Side-chain preferences of a minibinder against the copper chaperone PCu(A)C

The target was the copper chaperone PCu(A)C from Zobellella, possibly a single domain of it. Its binding site consisted mainly of strands and loops, with a methionine-rich nonpolar surface and several charged side chains.

The target sequence was: MKKLGYFFGLVLLSGAGWAQVGVSEGYVRATPPMGPNTAAFMRLQNSGEQERALVAVLSPQAEKVELHTVLEQDGVMQMREVERIAVPAGETVSLQPGGLHIMLLGVKQPLAEGDEVSLELRWDNGDTEQLTLPVKDIRHQAQAAHGQHH

The starting minibinder, of 94 residues, was: QSFAEALSSGNYNLTDEEKVEEAIKIMKEELGLTEEEAEEVRRFLEENPEVRKSKAFGTIIVFLLIGFITPEQAAEKLMKLFKKKGLNLPIFRQ

Modelled complex:
């Protein structure tokens, strides 16, 4: 009787890792002086064999969360909501300034460097992913890097 | 409220001169314009109302301020916008 086979059968349930889209370099920008809206940026890496699409994001810290891109027509930039962000199999998609991003609308309290934001990513296959992202003040962070010896 | 908030909300009550002042301040802080470069841009914007009033200019400044484009992206877009009207500053050559 080979009991070792039972344990290897249960380990196959960890195949959820090959369906998971990994997140790296994630942050939320500190809320700007203009009011309660900001954005989350990150890299989405699909190590699986099937395309996945991000279809929703939730945060208890915002009234609404939308998926957006930046379009440019005749030199005019416009933000446009998108229904999904596709991440092809084996590829990485960057959510970054000037492009695709997660828009946090009506952030309930001002966000500053050192704060954290909770996000729940919802994928087209029904999977969810919980993230805690640092809040960054890009202007102050760049200043600190160059003038580190204030 | 700030210039960027006024543009985003559509509630914009600043005079043209106040818009120019705020845009220059943002470009100095985010793009690192020298005082001489800032003065050249100010003069250019005052002489070219179709540029300073354009949606293209306004959205570049707002997106730069809120961090939805990088300083490098903003400089490239401003370079294209200003070169069509003959302004070619060193910061915009790249």
């Amino acid at each position: 009787m080979k009991k070792l086979g039972y344990f290897f059968g249960l380990v196959l349930l960890s195949g959820a890792g090959w369906a998971q889209v990994g997140v790296s370099e994630g942050y939320v920008r500190a809320t700007p002086p203009m009011g309660p809206n900001t954005a989350a940026f990150m890299r989405l890496q699909n190590s699986g064999e099937q395309e996945r699409a991000l279809v929703a994001v939730l945060s208890p810290q915002a009234e609404k969360v939308e998926l957006h891109t930046v379009l440019e027509q005749d030199g005019v930039m416009q933000m446009r909501e998108v229904e999904r962000i596709a991440v092809p199999a084996g590829e990485t998609v960057s959510l970054q300034p000037g492009g695709l991003h997660i828009m946090l609308l009506g952030v309930k309290q001002p966000l500053a460097e050192g704060d954290e934001v909770s996000l729940e990513l919802r994928w087209d296959n029904g999977d969810t992913e919980q993230l805690t992202l640092p809040v960054k003040d890009i202007r102050h962070q760049a200043q600190a890097a160059h003038g580190q010896h204030h | 409220q700030s210039f960027a908030e006024a543009l985003s909300s559509g509630n914009y009550n600043l005079t043209d001169e106040e818009k120019v002042e705020e845009a220059i301040k943002i470009m100095k802080e985010e793009l690192g314009l020298t005082e001489e470069e800032a003065e050249e841009v100010r003069r250019f914007l005052e002489e070219n109302p179709e540029v300073r009033k354009s949606k293209a200019f306004g959205t570049i400044i707002v997106f730069l301020l809120i961090g939805f484009i990088t300083p490098e992206q903003a400089a490239e877009k401003l370079m294209k916008l200003f070169k069509k009207k003959g302004l070619n500053l060193p910061i915009f050559r790249q």

All structures and outcomes described here were computed, and none was measured.

The likely effect of I66L, in binder helix 5, was that predicted binding became neither stronger nor weaker. Although the pose shifted, leucine kept isoleucine's backbone hydrogen bond to target Arg29 and its contact with target Pro32, as might be expected of so similar a side chain. The mutation was not kept.

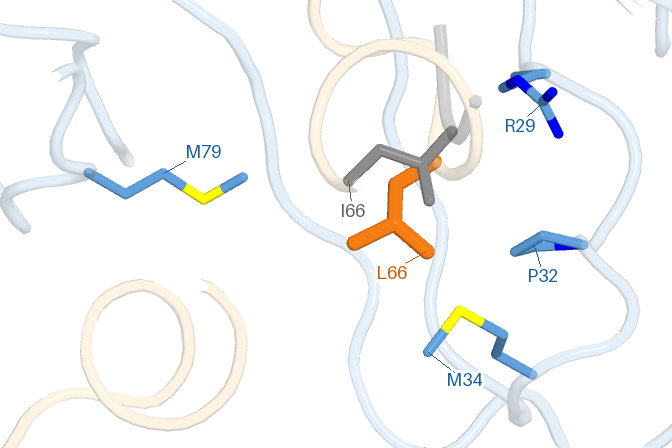
I66L beside target Arg29, Pro32 and Met34, with the old side chain gray, the new one orange and target residues blue. Dashes in these pictures mark polar contacts in a single prediction; some don't hold up in repeat predictions, and the text doesn't count them.

E5I, in helix 1, probably made no real difference to predicted affinity. Glutamate had rested against target Met34, but the variant could not be placed reliably, leaving the contacts of isoleucine unknown. The starting design remained the best so far.

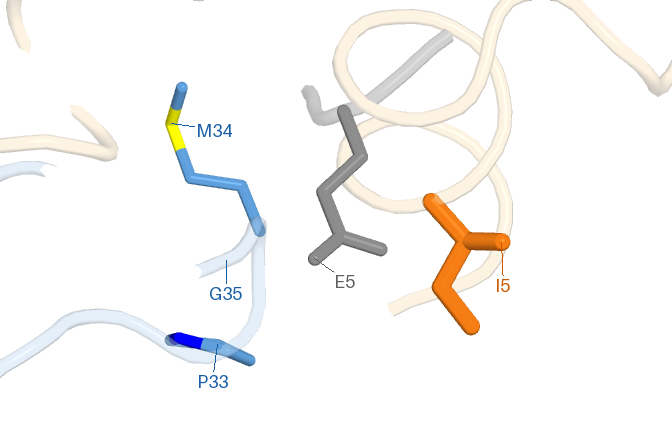
E5I laid onto the earlier design's pose, near target Pro33, Met34 and Gly35.

The F68H variant, altered in the loop after helix 5, was predicted to perform on par with the best design so far. Phenylalanine had touched target Ala39, Met79 and Met103. In a shifted pose, histidine kept both methionine contacts and the main-chain hydrogen bond with target Gly98, while trading Ala39 for a hydrogen bond to target His101. The polar gain may have offset the nonpolar loss, and the mutation was set aside.

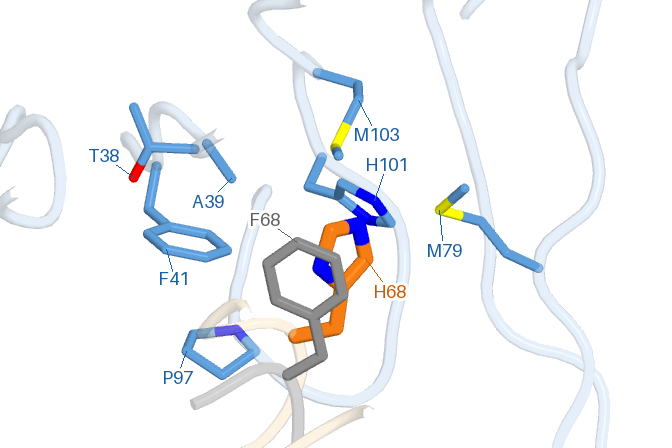
F68H among target Ala39, Met79, His101 and Met103.

With L65D, in helix 5, predicted affinity increased greatly. Leucine had made a backbone hydrogen bond to target Arg29, whereas aspartate only grazed Arg29 and Pro32. The binder shifted, so that its Phe3 met target Asn37, Met103 and Leu105 while its Ile60 left target Met77. Aspartate's own contacts did not explain the gain, which may have come from this repositioning or from bringing a negative charge near the target's arginines. L65D was carried forward.

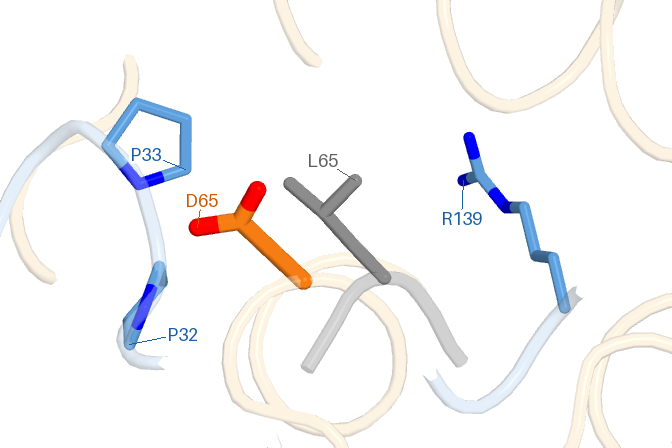
L65D with target Pro32, Pro33 and Arg139.

T59G, also in helix 5, appeared to compromise modelled binding. Threonine had lain against target Met77 and hydrogen-bonded to its backbone, whereas glycine hardly reached it. The pose moved, and new polar contacts formed elsewhere, but binder Phe3 and Ala4 lost target Leu105 and Met79, respectively. Removing the hydroxyl probably released an anchor, and glycine may also have loosened the helix.

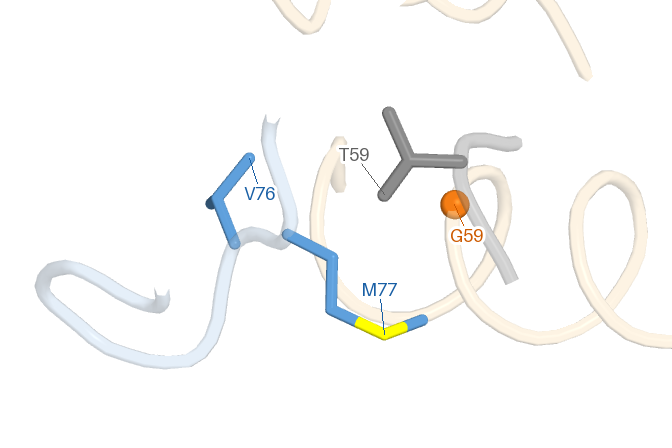
T59G beside target Val76 and Met77.

Following I66F, computed affinity was maintained relative to the best design so far. Isoleucine had by now only slight contact with target Arg29 and Pro32, and phenylalanine restored the backbone hydrogen bond to the former and packing against the latter. This brought no evident benefit, suggesting a tolerant position, and Ile66 stayed.

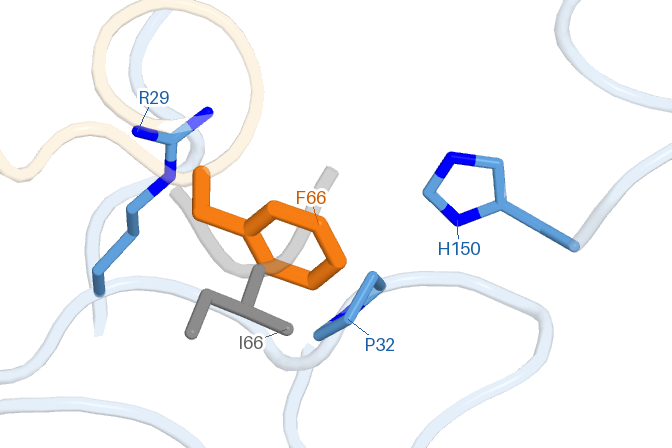
I66F with target Arg29, Pro32 and His150.

The predicted effect of K25Y, in helix 2, was weaker binding. Lysine had sat near the like charge of target Arg139, while tyrosine lay against target Ala144 and Ala145. Relieving that repulsion might have helped, but binder Glu22 lost its salt bridge to Arg139, which plausibly cost more.

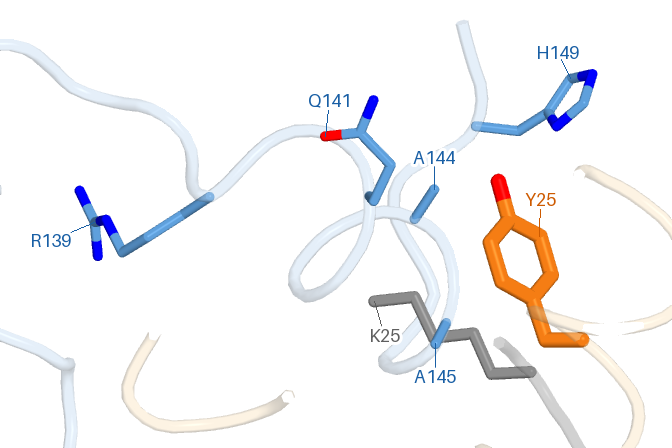
K25Y near target Arg139, Ala144 and Ala145.

For K55Y, in helix 5, the prediction was a large loss of affinity. Lysine had leaned on target Val76, presumably through its flexible hydrocarbon stem. A rigid ring may have fitted poorly there, but the variant gave no dependable pose from which to judge.

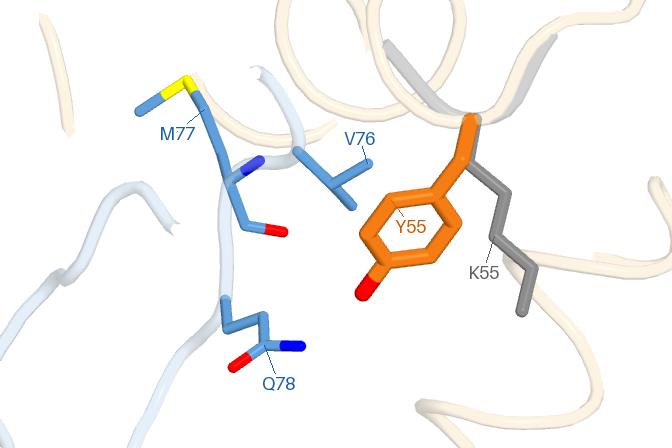
K55Y laid onto the earlier design's pose, beside target Val76, Met77 and Gln78.

The F68L variant was predicted to perform far better than the best design so far. Phenylalanine had contacted target Thr38, Ala39, Met79 and Met103. Leucine instead met target His101 and preserved the main-chain bond with Gly98, while binder Phe3 gained target Met79. Histidine had also reached His101 without benefit, so the advantage may have lain in a compact aliphatic side chain that left room for Phe3. F68L was carried forward, giving L65D+F68L.

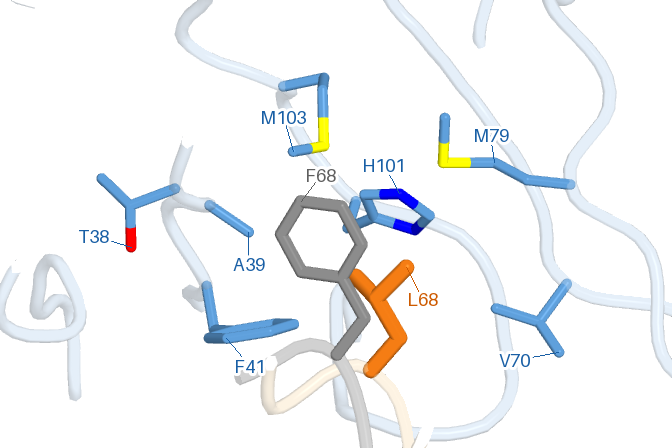
F68L among target Thr38, Ala39, Met79, His101 and Met103.

With F63W, in helix 5, predicted affinity decreased sharply. Tryptophan covered the same target residues as phenylalanine: Val70, Met77, Gln78 and Met79. However, binder Thr59 lost its hydrogen bond and packing with Met77, and binder Leu68 replaced Phe3 against Met79. The larger ring seemed to disturb its neighbours.

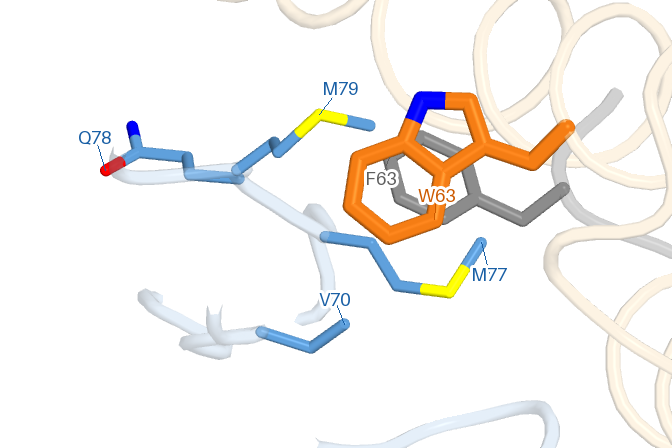
F63W against target Val70, Met77, Gln78 and Met79.

F63H appeared to weaken modelled binding. Histidine retained target Val70, Met77 and Gln78 but no longer reached Met79. A smaller, more polar ring was probably a poorer partner for this largely nonpolar patch.

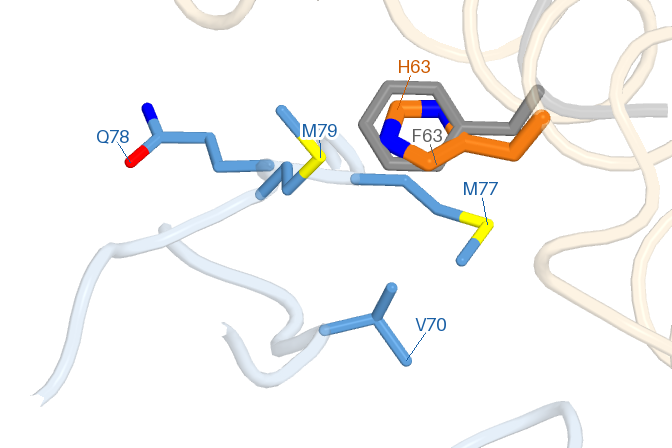
F63H against target Val70, Met77, Gln78 and Met79.

Following S8T, in helix 1, computed affinity stayed level with the best design so far. Serine had hydrogen-bonded to the backbone of target Met77, whereas threonine only brushed that strand. Binder Ile66 also lost its bond to target Arg29, but binder Glu72 gained one to target His146, perhaps in compensation. Ser8 was retained.

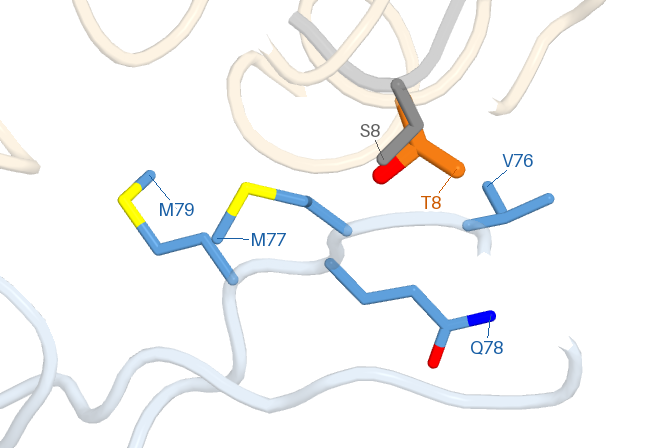
S8T alongside target Val76, Met77, Gln78 and Met79.

The predicted effect of the reversion D65L was much weaker binding. In the best design so far, aspartate made a backbone hydrogen bond to target Arg29 and a salt bridge with target Arg139. Leucine made neither, the pose shifted, and binder Thr59 lost its bond to target Met77. Binder Glu30 paired with Arg139 without rescuing the design. The result agreed with the earlier gain from L65D and suggested that the placement of the negative charge mattered.

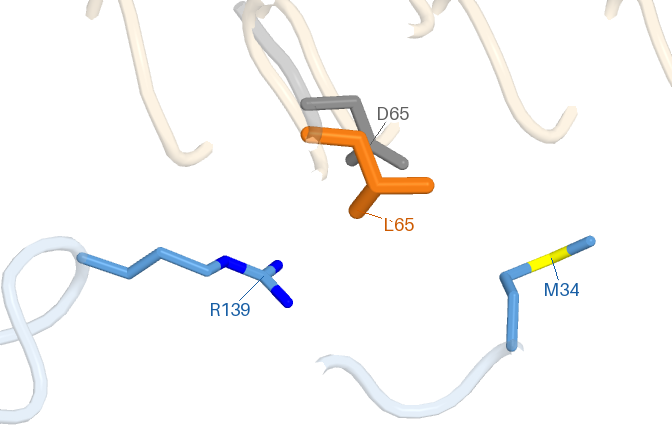
D65L with target Met34 and Arg139.

For I69W, in the loop after helix 5, the prediction was a severe loss of affinity. Isoleucine had touched target Met77. Tryptophan may have been too bulky for that space, although the variant's placement was too uncertain to show this.

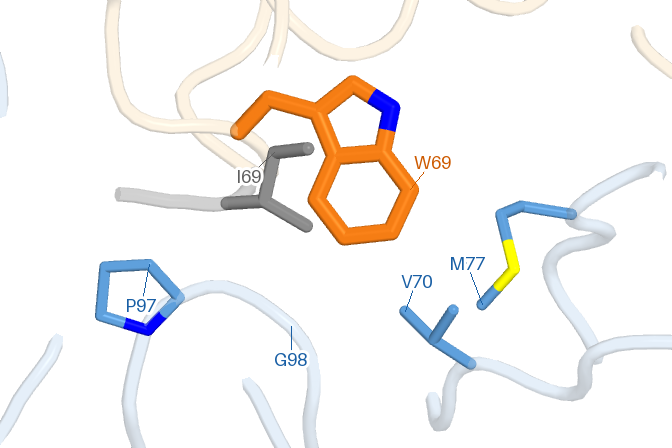
I69W near target Val70, Met77, Pro97 and Gly98.

The F63L variant was predicted to perform far worse than the best design so far. Leucine kept target Met77 but gave up Val70, Gln78 and Met79, and binder Thr59 again lost its hydrogen bond. Taken with the tryptophan and histidine results, this implied that the patch suited a flat, nonpolar ring of phenylalanine's size.

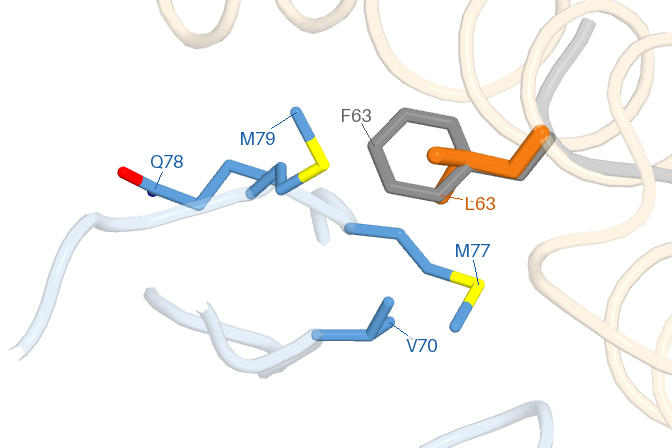
F63L against target Val70, Met77, Gln78 and Met79.

With T59S, predicted affinity increased. Serine preserved both the contact with target Met77 and the hydrogen bond to its backbone, while binder Ile69 lost contact with that residue. These contacts did not explain the gain, but comparison with glycine suggested that the hydroxyl mattered and threonine's methyl group was dispensable. T59S was kept.

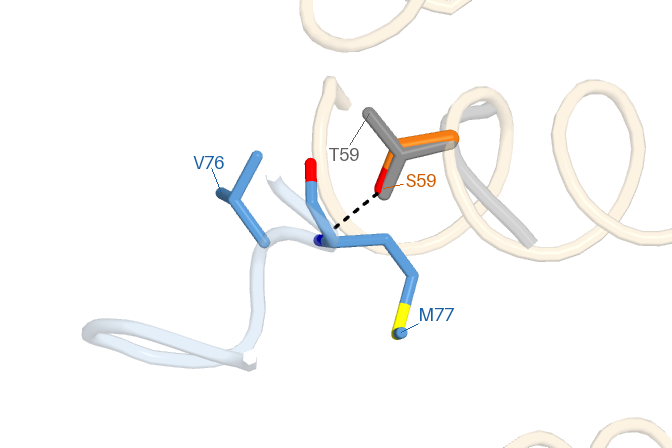
T59S beside target Val76 and Met77.

The best design overall was T59S+L65D+F68L, which had a confidently modelled interface and was predicted to bind far better than the start.

Its sequence was: QSFAEALSSGNYNLTDEEKVEEAIKIMKEELGLTEEEAEEVRRFLEENPEVRKSKAFGSIIVFLDIGLITPEQAAEKLMKLFKKKGLNLPIFRQ

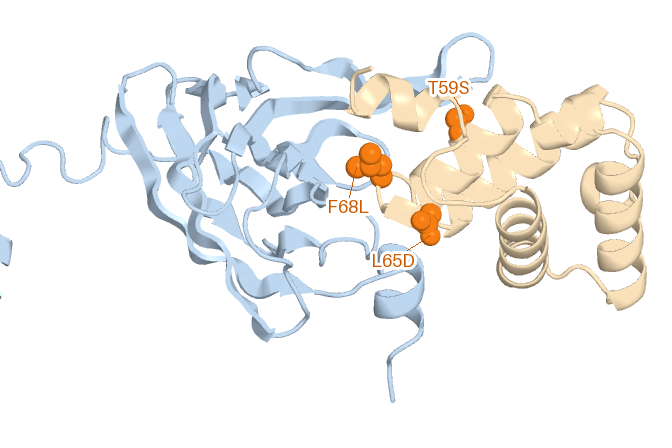
The whole final complex, with the target pale blue, the binder pale orange and the side chains of T59S+L65D+F68L as orange spheres.

Overall, the predictions favored a binder that covered target Met77 and Met79 with closely fitted nonpolar side chains and secured them with polar contacts. On the binder, this meant phenylalanine at 63, leucine at 68 beside target His101, a small hydroxyl side chain at 59 for the Met77 backbone, and aspartate at 65 near target Arg29 and Arg139. Binder Phe3 and the salt bridge from binder Lys77 to target Glu72 also featured in the final interface, though neither was varied. Binder positions 5, 8 and 66 tolerated the substitutions tried. The predictions disfavored tyrosine at 25 or 55, tryptophan at 69, glycine at 59, leucine at 65 and every replacement tried for Phe63.